The target is a SufBD core domain-containing protein from Candidatus Beckwithbacteria, annotated as part of the SUF system for iron-sulfur cluster assembly. The site lies mainly along two of its strands and the short acidic loop between them.

Target sequence, possibly a single domain of the protein: MKWQVLKPTKANYYLPVEGNLGLVILAKSGKSEIIIDLDKEGKHALILGLVDSDQQDNLELIVTTIHNAPNTHAETMIYGLVRDRAQVQIKGLIQIKKQAQRVTDFLTERILLLSDQSRAIAEPELEIEADEVRASHAATVASIDKDERFYLMSRGVTGVQAEQLIVSGFINQVINRIDDVKIRQQVCLMLKK

Starting sequence of the 63-residue minibinder: NPPIRLSITNAEAEVVRTRSGTTIDAVIPKDPDGSALDPDVEVPRLRFEFDPDGRLVRVEELR

Predicted structure:
Amino acid sequence: MKWQVLKPTKANYYLPVEGNLGLVILAKSGKSEIIIDLDKEGKHALILGLVDSDQQDNLELIVTTIHNAPNTHAETMIYGLVRDRAQVQIKGLIQIKKQAQRVTDFLTERILLLSDQSRAIAEPELEIEADEVRASHAATVASIDKDERFYLMSRGVTGVQAEQLIVSGFINQVINRIDDVKIRQQVCLMLKK
Amino acid sequence: NPPIRLSITNAEAEVVRTRSGTTIDAVIPKDPDGSALDPDVEVPRLRFEFDPDGRLVRVEELR
């Protein structure tokens, strides 16, 4: 699998899958559509989105996976942290064309709201024309689980430390999918800054 | 099978399609704020079965 990291600065990106693709998207603000095109038979993509929006950031992110060939596979995980007064809209779109038989695709969108004033929408969408498909989507927009926070605090950590642990666990679900050590280290450094 | 367009926020859905029809398994929250994804709140898992003409032929509650 060939890995690449994308920090969107343009409105539109088009990424045909030439060899199996690992993609990390690091997004904070602005408006971008990223199209991943599975146009060659038997190819697969792992698409990992990390959203880190704060202050008064406004983000619109569309990640579109198109299956144009048979026996293709994709998995998309877009996890977002939304703080302060930031507003985030994430759309994960899976399109499976008529010719793309025997396709599997899994889309997960999870947004963690860290402030009462933060706002987010997670919009998963499946468009299926083919006859042999297994596809799923899940989308959640939620604040920190109060029971999880209280449990950690009962174990001797502060509220701030409990939040940091929950946020770390949330982000690591995505980071742990990066099987290239150098890319994982690069992404971790970019998230700290 | 006819084309499908499915979009459900704060929910989970899995589509399995064969030449014999389509099955959609879904967990759909009763409350639009997404509280149905809380593990302490029991939300039924539903199975929708469609024939190759796109007609709904069965709805079943799963455990």
């Amino acid at each position: 699998m060939k890995w690449q990291v994308l920090k969107p600065t343009k409105a539109n990106y088009y990424l045909p899958v030439e060899g199996n693709l690992g993609l990390v998207i690091l997004a904070k603000s602005g408006k971008s559509e990223i199209i991943i095109d599975l146009d060659k038979e038997g190819k697969h993509a792992l698409i990992l989105g990390l959203v880190d929006s704060d202050q008064q950031d406004n983000l619109e992110l569309i990640v579109t996976t198109i299956h144009n060939a048979p026996n293709t596979h994709a998995e998309t995980m877009i996890y977002g942290l939304v703080r302060d007064r930031a507003q985030v809209q994430i759309k994960g779109l899976i399109q499976i064309k008529k010719q793309a038989q025997r396709v599997t695709d899994f889309l997960t969108e999870r947004i963690l709201l860290l402030s009462d004033q933060s706002r987010a929408i997670a919009e998963p969408e499946l468009e299926i024309e083919a006859d042999e498909v297994r596809a799923s989507h899940a989308a959640t927009v939620a604040s920190i689980d109060k029971d999880e926070r209280f449990y950690l605090m009962s174990r001797g950590v502060t509220g701030v430390q409990a939040e940091q642990l929950i946020v770390s666990g949330f982000i690591n679900q995505v980071i742990n999918r990066i099987d290239d050590v150098k890319i994982r280290q690069q992404v971790c450094l970019m998230l700290k800054k | 099978n006819p084309p499908i367009r499915l979009s459900i926020t704060n929910a989970e859905a899995e589509v399995v399609r064969t030449r014999s029809g389509t099955t959609i398994d879904a967990v759909i929250p009763k409350d639009p704020d997404g509280s149905a994804l809380d593990p302490d709140v029991e939300v039924p898992r539903l199975r929708f079965e469609f024939d190759p003409d796109g007609r709904l032929v069965r709805v079943e509650e799963l455990r």

The binder's first strand initially paired with the target around Leu126 and Ile128, while its second ran from Asp131 to Ala139. Throughout, residues numbered above 100 belong to the target and the rest to the binder. All structures and effects on binding were computed, not measured, and reflect how a structure prediction model judged the interface. Each trial was compared with the parent sequence, the best design up to that point.

The first trial changed Glu12 to Gln in the second strand, where the glutamate rested against the target's Ala138. The substitution was predicted to leave binding about the same and was not kept. Glutamine made the same contact, which suggested that the negative charge mattered little beside a small, nonpolar alanine.

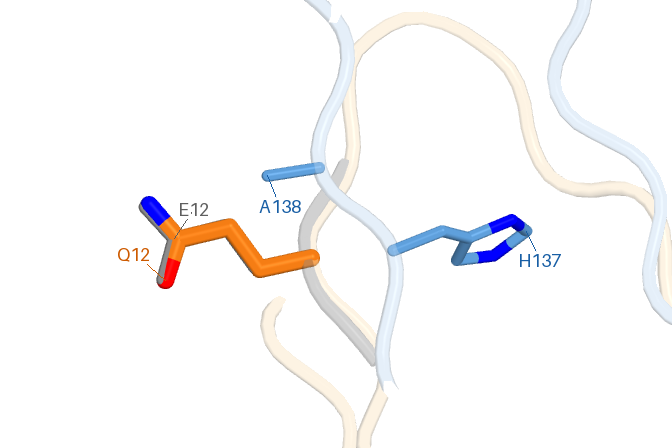
Glu12 to Gln near His137 and Ala138, with the old side chain in gray, the new one in orange and target residues in blue. In every panel, a dashed line is a polar contact in that particular model; the text follows the consensus of the predictions, so the two can differ.

Next, Glu12 to Lys was combined with Asp40 to Val, in a loop with no lasting target contact. The pair was predicted to be harmless, with no gain to carry forward. Lys12 still lay against Ala138 despite the reversed charge, and Val40 stayed out of the interface.

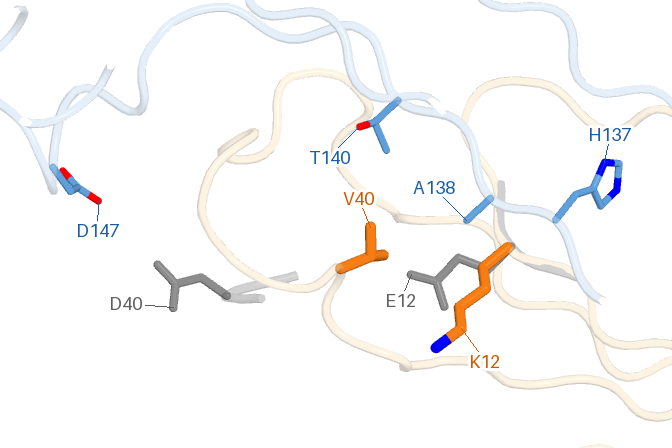
Glu12 to Lys and Asp40 to Val, with the target's His137, Ala138, Thr140 and Asp147.

The third trial changed Ser35 to Asp in a loop and Pro44 to Leu in the fourth strand. Neither original residue consistently touched the target. Together they were predicted to improve binding, and both entered the parent sequence. Asp35 formed a salt bridge with Arg110, hydrogen-bonded to Thr140 and sat against Thr140 and Ala142, while Leu44 remained away from the target. Elsewhere, Arg5 settled against Glu125 and Asn10 lost its hydrogen bond to the Val141 backbone. A carboxylate suits this basic, polar patch, making Asp35 the likelier contributor, though it was not tested alone.

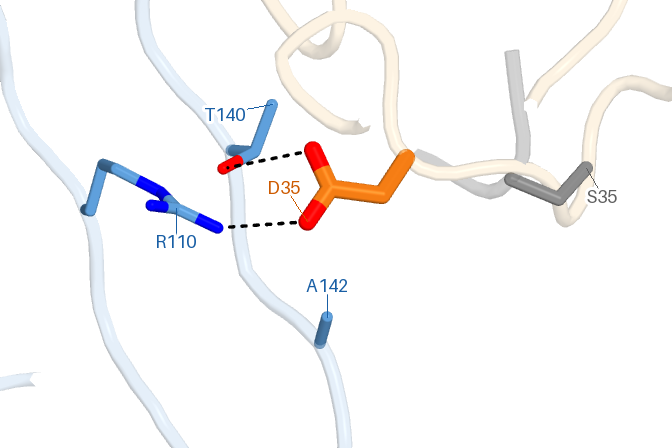
Ser35 to Asp beside Arg110, Thr140 and Ala142, with the old binder laid onto the new pose.

Ser7 to Ala was then tried with Glu12 to Arg. The serine, in the first strand, hydrogen-bonded to the backbone of Pro124, and Glu12 met Ala138. By the model, the variant was about as likely to bind as the parent sequence, which stayed. Ala7 gave up the hydrogen bond and leaned on Glu125, and Arg12 kept the Ala138 contact. The serine hydroxyl appeared dispensable.

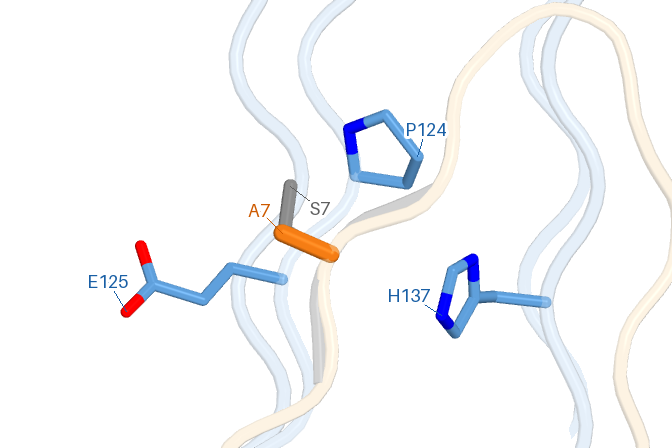
Ser7 to Ala, with the target's Pro124, Glu125 and His137.

The fifth trial paired Pro3 to Arg with Glu12 to Gln, the latter again beside Ala138. The proline, in the N-terminal loop, only grazed Ile128 and Glu129. Predicted binding hardly moved, and neither substitution was retained. Gln12 still touched Ala138, while Arg3 formed a salt bridge with Glu127 and lay along Glu129. The extra charge pair may have added little because Arg5 already engaged Glu127.

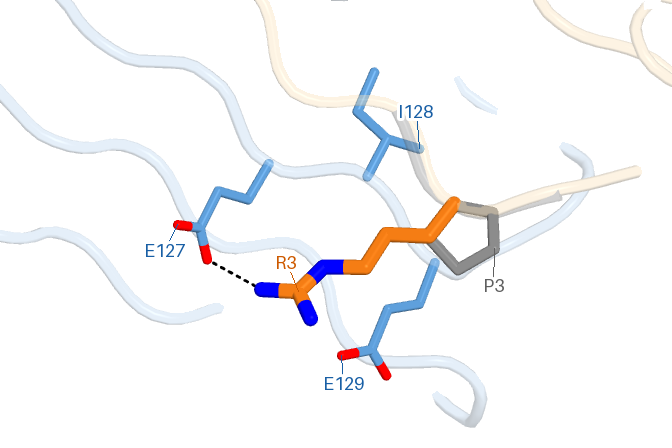
Pro3 to Arg, with the target's Glu127, Ile128 and Glu129.

Ser7 to Asp and Asp35 to Leu came next, replacing the hydrogen-bond partner of Pro124 and the residue that engaged Arg110, Thr140 and Ala142. This combination was predicted to weaken binding and was dropped. Leu35 still touched Thr140 and Ala142 but could form neither the salt bridge nor the hydrogen bond. Asp7 lost the Pro124 bond and brought a negative charge against Glu125. Lost attraction at one position and repulsion at the other were both plausible causes.

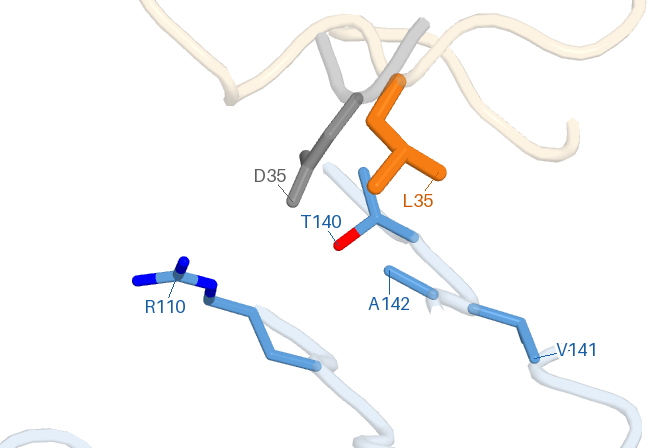
Asp35 to Leu, with the target's Arg110, Thr140, Val141 and Ala142.

The seventh trial changed Ala13 to Leu, at a second-strand position whose backbone paired with His137. It was predicted to be harmless but no better, so alanine stayed. Leucine kept the pairing and added side-chain contact with His137. The binder's Asn1, Ile4 and Leu6 also gained contacts, but Ala11 lost its backbone bond to Ala139, so gains and losses may have cancelled.

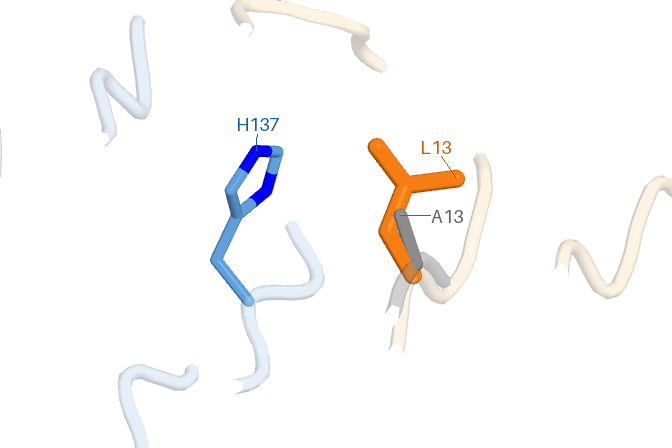
Ala13 to Leu beside the target's His137.

Arg5 to Lys was then combined with Arg17 to Leu. Arg5, in the first strand, formed salt bridges with Glu125 and Glu127. Arg17, in the second, hydrogen-bonded to the Ala130 backbone, lay against Asp131 and paired through its own backbone with Val133. The variant was far less likely to bind, by the model, and was discarded. It could not be placed reliably on the target, so no new contacts could be read. Lysine preserves a positive charge, whereas leucine offers the acidic loop neither charge nor a side-chain hydrogen bond, which made position 17 the stronger suspect.

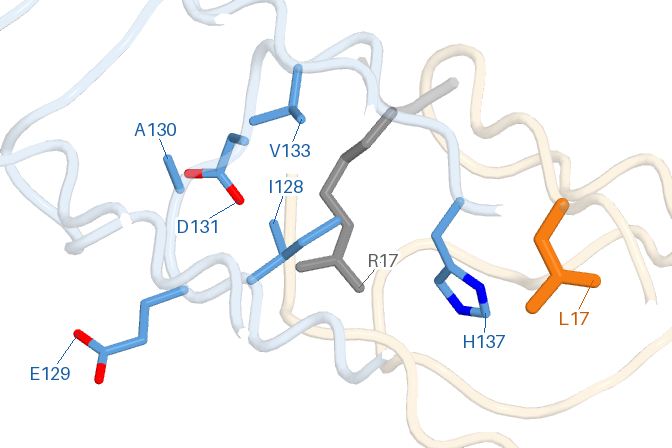
Arg17 to Leu near the target's Glu129, Ala130, Asp131 and Val133, with the variant laid onto the earlier design's pose.

The ninth trial changed Val15 to Leu and Arg17 to His. Besides the arginine's hold on the loop, this involved a valine that nestled against Leu126 and Ile128 and paired with the Ala135 backbone. The substitutions were predicted to impair binding severely and were not kept. Again the model found no dependable arrangement for the complex. Histidine is shorter than arginine and mostly neutral, and leucine might have crowded the space valine filled, but their effects could not be separated.

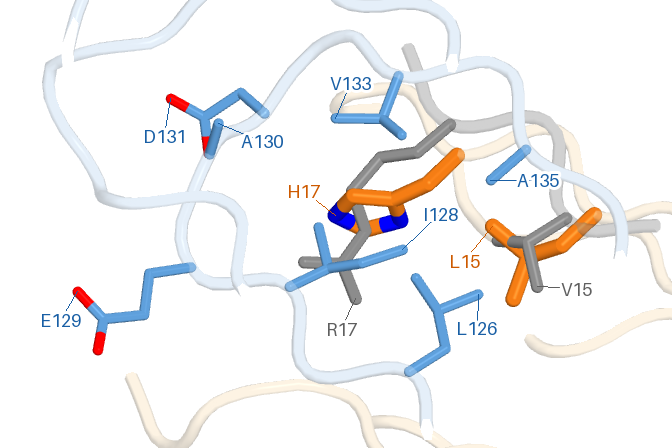
Val15 to Leu and Arg17 to His, with target residues including Leu126, Ile128, Ala130 and Asp131.

Arg5 to Lys returned alongside Leu6 to Ile. The arginine bridged Glu125 and Glu127, and the leucine's backbone paired with Leu126. No appreciable change in binding was predicted, and the parent sequence stood. Lys5 touched both glutamates but kept a salt bridge only with Glu125. Ile6 preserved the pairing and added contact with Leu126 and His137, while Asn1 and Ile4 gained contacts too. Lysine's acceptability here pointed further toward Arg17 to Leu as the problem in the eighth trial.

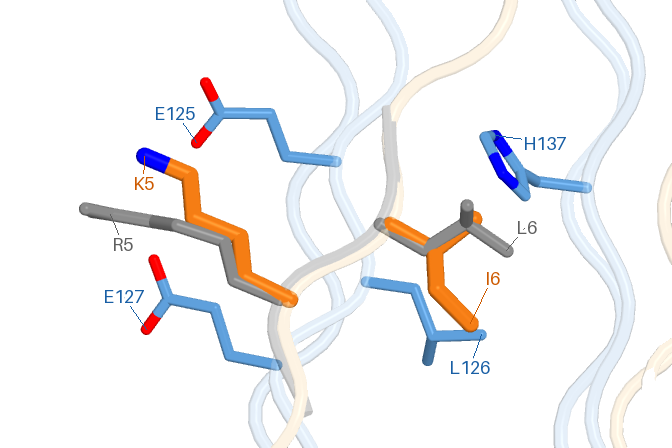
Arg5 to Lys and Leu6 to Ile, with the target's Glu125, Leu126, Glu127 and His137.

The eleventh trial changed Ala11 to Gly at the start of the second strand, where the backbone paired with Ala139. This single substitution was predicted to strengthen binding and joined the parent sequence. Gly11 kept the pairing, Asn10 lost its own backbone bond to Ala139, and Ile8 gained one to His137. Glycine permits backbone angles that alanine disfavors, so it may have let the preceding loop settle more comfortably against the target.

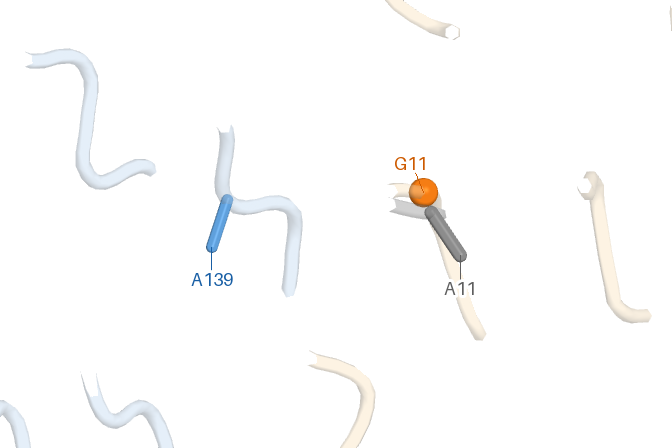
Ala11 to Gly beside the target's Ala139.

Arg17 to Lys was next tried with Asp35 to Gly. The arginine contacted Ala130, Asp131 and Val133, and the aspartate, in this parent sequence, hydrogen-bonded to Thr140 and touched Ala142. The pair was predicted to be harmful and was set aside. Lys17 retained the arginine's interactions and rested against Ala130 as well, whereas Gly35 lost its hold on the target. The missing aspartate was the more visible explanation, although a cost from lysine could not be excluded.

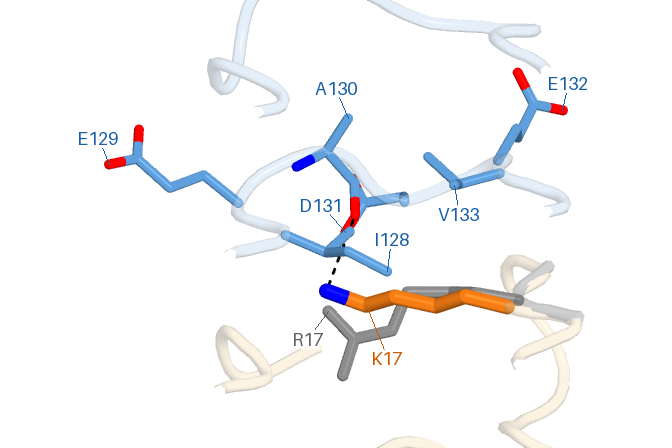
Arg17 to Lys, with the target's residues from Ile128 to Val133.

The thirteenth trial combined Arg5 to His, at the salt bridges to Glu125 and Glu127, with Val15 to Met, at the contact with Leu126 and Ile128. Binding was predicted to weaken greatly, and neither was carried forward. His5 touched only Glu127 and formed no salt bridge. Met15 kept Ile128 and the Ala135 pairing but lost Leu126. New contacts from Asn1, Leu6 and Ser7 evidently did not compensate. Both lost charge and a poorer hydrophobic fit could have contributed.

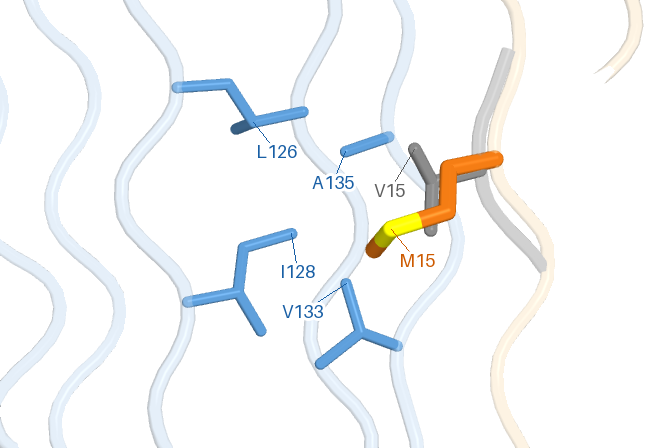
Val15 to Met, with the target's Leu126, Ile128, Val133 and Ala135.

Asn1 to Ala and Arg5 to Asn followed, altering the terminal residue that hydrogen-bonded to Asp131 and the arginine between the glutamates. By the model, this variant was less likely to bind, so the parent sequence remained. Ala1 still reached Asp131 through its backbone, but the short, neutral Asn5 merely brushed Leu126 and Glu127. Leu6 gained contact with Leu126, and Thr18 lost its pairing with Asp131. Losing the positive charge at position 5 was the likeliest cause.

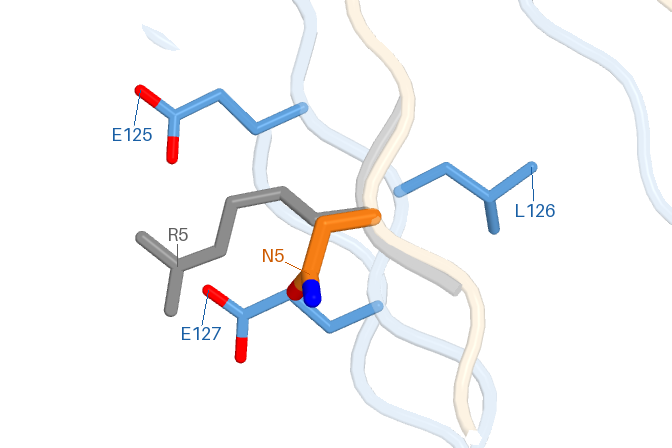
Arg5 to Asn, with the target's Glu125, Leu126 and Glu127.

The fifteenth trial changed Val27 to Ile in the third strand, away from the interface. It was predicted to make no real difference to binding and was not adopted. Isoleucine also made no lasting target contact, and the binder apparently accommodated its extra carbon.

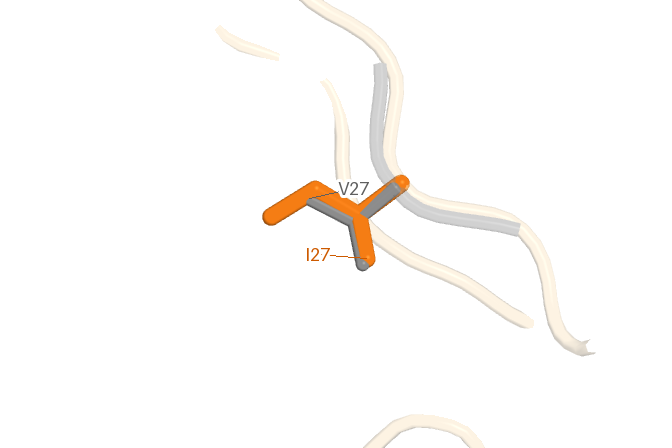
Val27 to Ile, with no target residue close enough to be drawn.

Glu12 to Gln, beside Ala138, was then paired with Ala26 to Val, at another third-strand position clear of the target. The combination was predicted to be helpful, and both passed into the parent sequence. Gln12 kept the Ala138 contact and Val26 made none, while Asp35 regained its Arg110 salt bridge and lost its Thr140 hydrogen bond. These contacts did not clearly explain the gain. Valine favors strands and may have steadied the fold, but it was never tested alone, and Gln12 had been neutral only in earlier backgrounds.

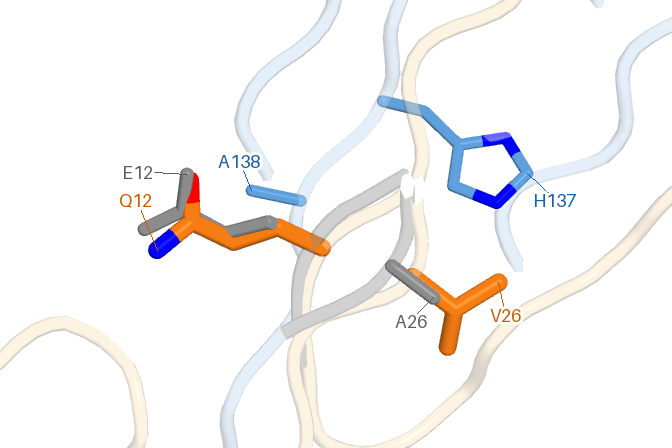
Glu12 to Gln and Ala26 to Val, with the target's His137 and Ala138.

The seventeenth trial changed Lys30 to Ile and Arg63 to Gln, both loop residues without persistent target contacts. The model predicted essentially unchanged binding, and they were not kept. Neither replacement engaged the target, which probably explained the indifference, although Asp35 recovered its hydrogen bond to Thr140.

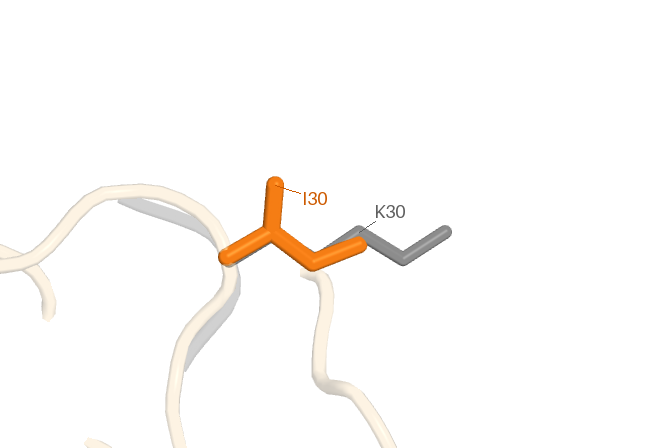
Lys30 to Ile, with no target residue near enough to be shown.

Asp33 to Asn altered another loop residue that stood clear of the target. This was predicted to be harmless, without benefit, and the parent sequence was retained. Asn33 stayed out of contact, and the Asp35 hydrogen bond to Thr140 again appeared, suggesting that this bond could come and go with little consequence.

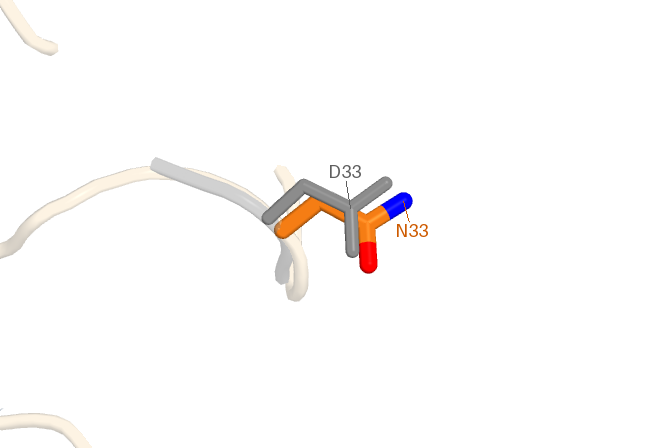
Asp33 to Asn, with no target residue within drawing distance.

The best design overall came from the sixteenth trial and carried Ala11 to Gly, Glu12 to Gln, Ala26 to Val, Ser35 to Asp and Pro44 to Leu. It was predicted to bind far better than the starting design, with a confidently modelled interface.

Final sequence: NPPIRLSITNGQAEVVRTRSGTTIDVVIPKDPDGDALDPDVEVLRLRFEFDPDGRLVRVEELR

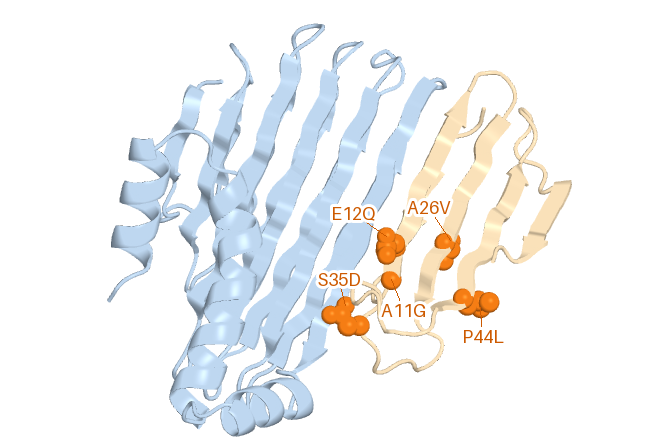
The final complex, with the target in pale blue, the binder in pale orange and side chains that differ from the start as orange spheres.

For this target, the predictions favored backbone pairing along both strands, carried by binder positions 4 and 6 on one side and 11, 13, 15, 17 and 18 on the other, with glycine preferred to alanine at 11. Position 5 needed a long, positive side chain for Glu125 and Glu127, and position 17 was best left as arginine against the acidic loop. A compact valine suited position 15 beside Leu126 and Ile128, and aspartate suited position 35 beside Arg110 and Thr140. Glu14 and Arg19, never varied, supplied further salt bridges, the former to Arg134 and the latter to Asp131 and Glu132. Position 12 tolerated long polar side chains of any charge. Although the evidence came from paired substitutions, the predictions argued against neutral residues at 5, 17 or 35, larger side chains at 15, and an acidic residue at 7 next to Glu125.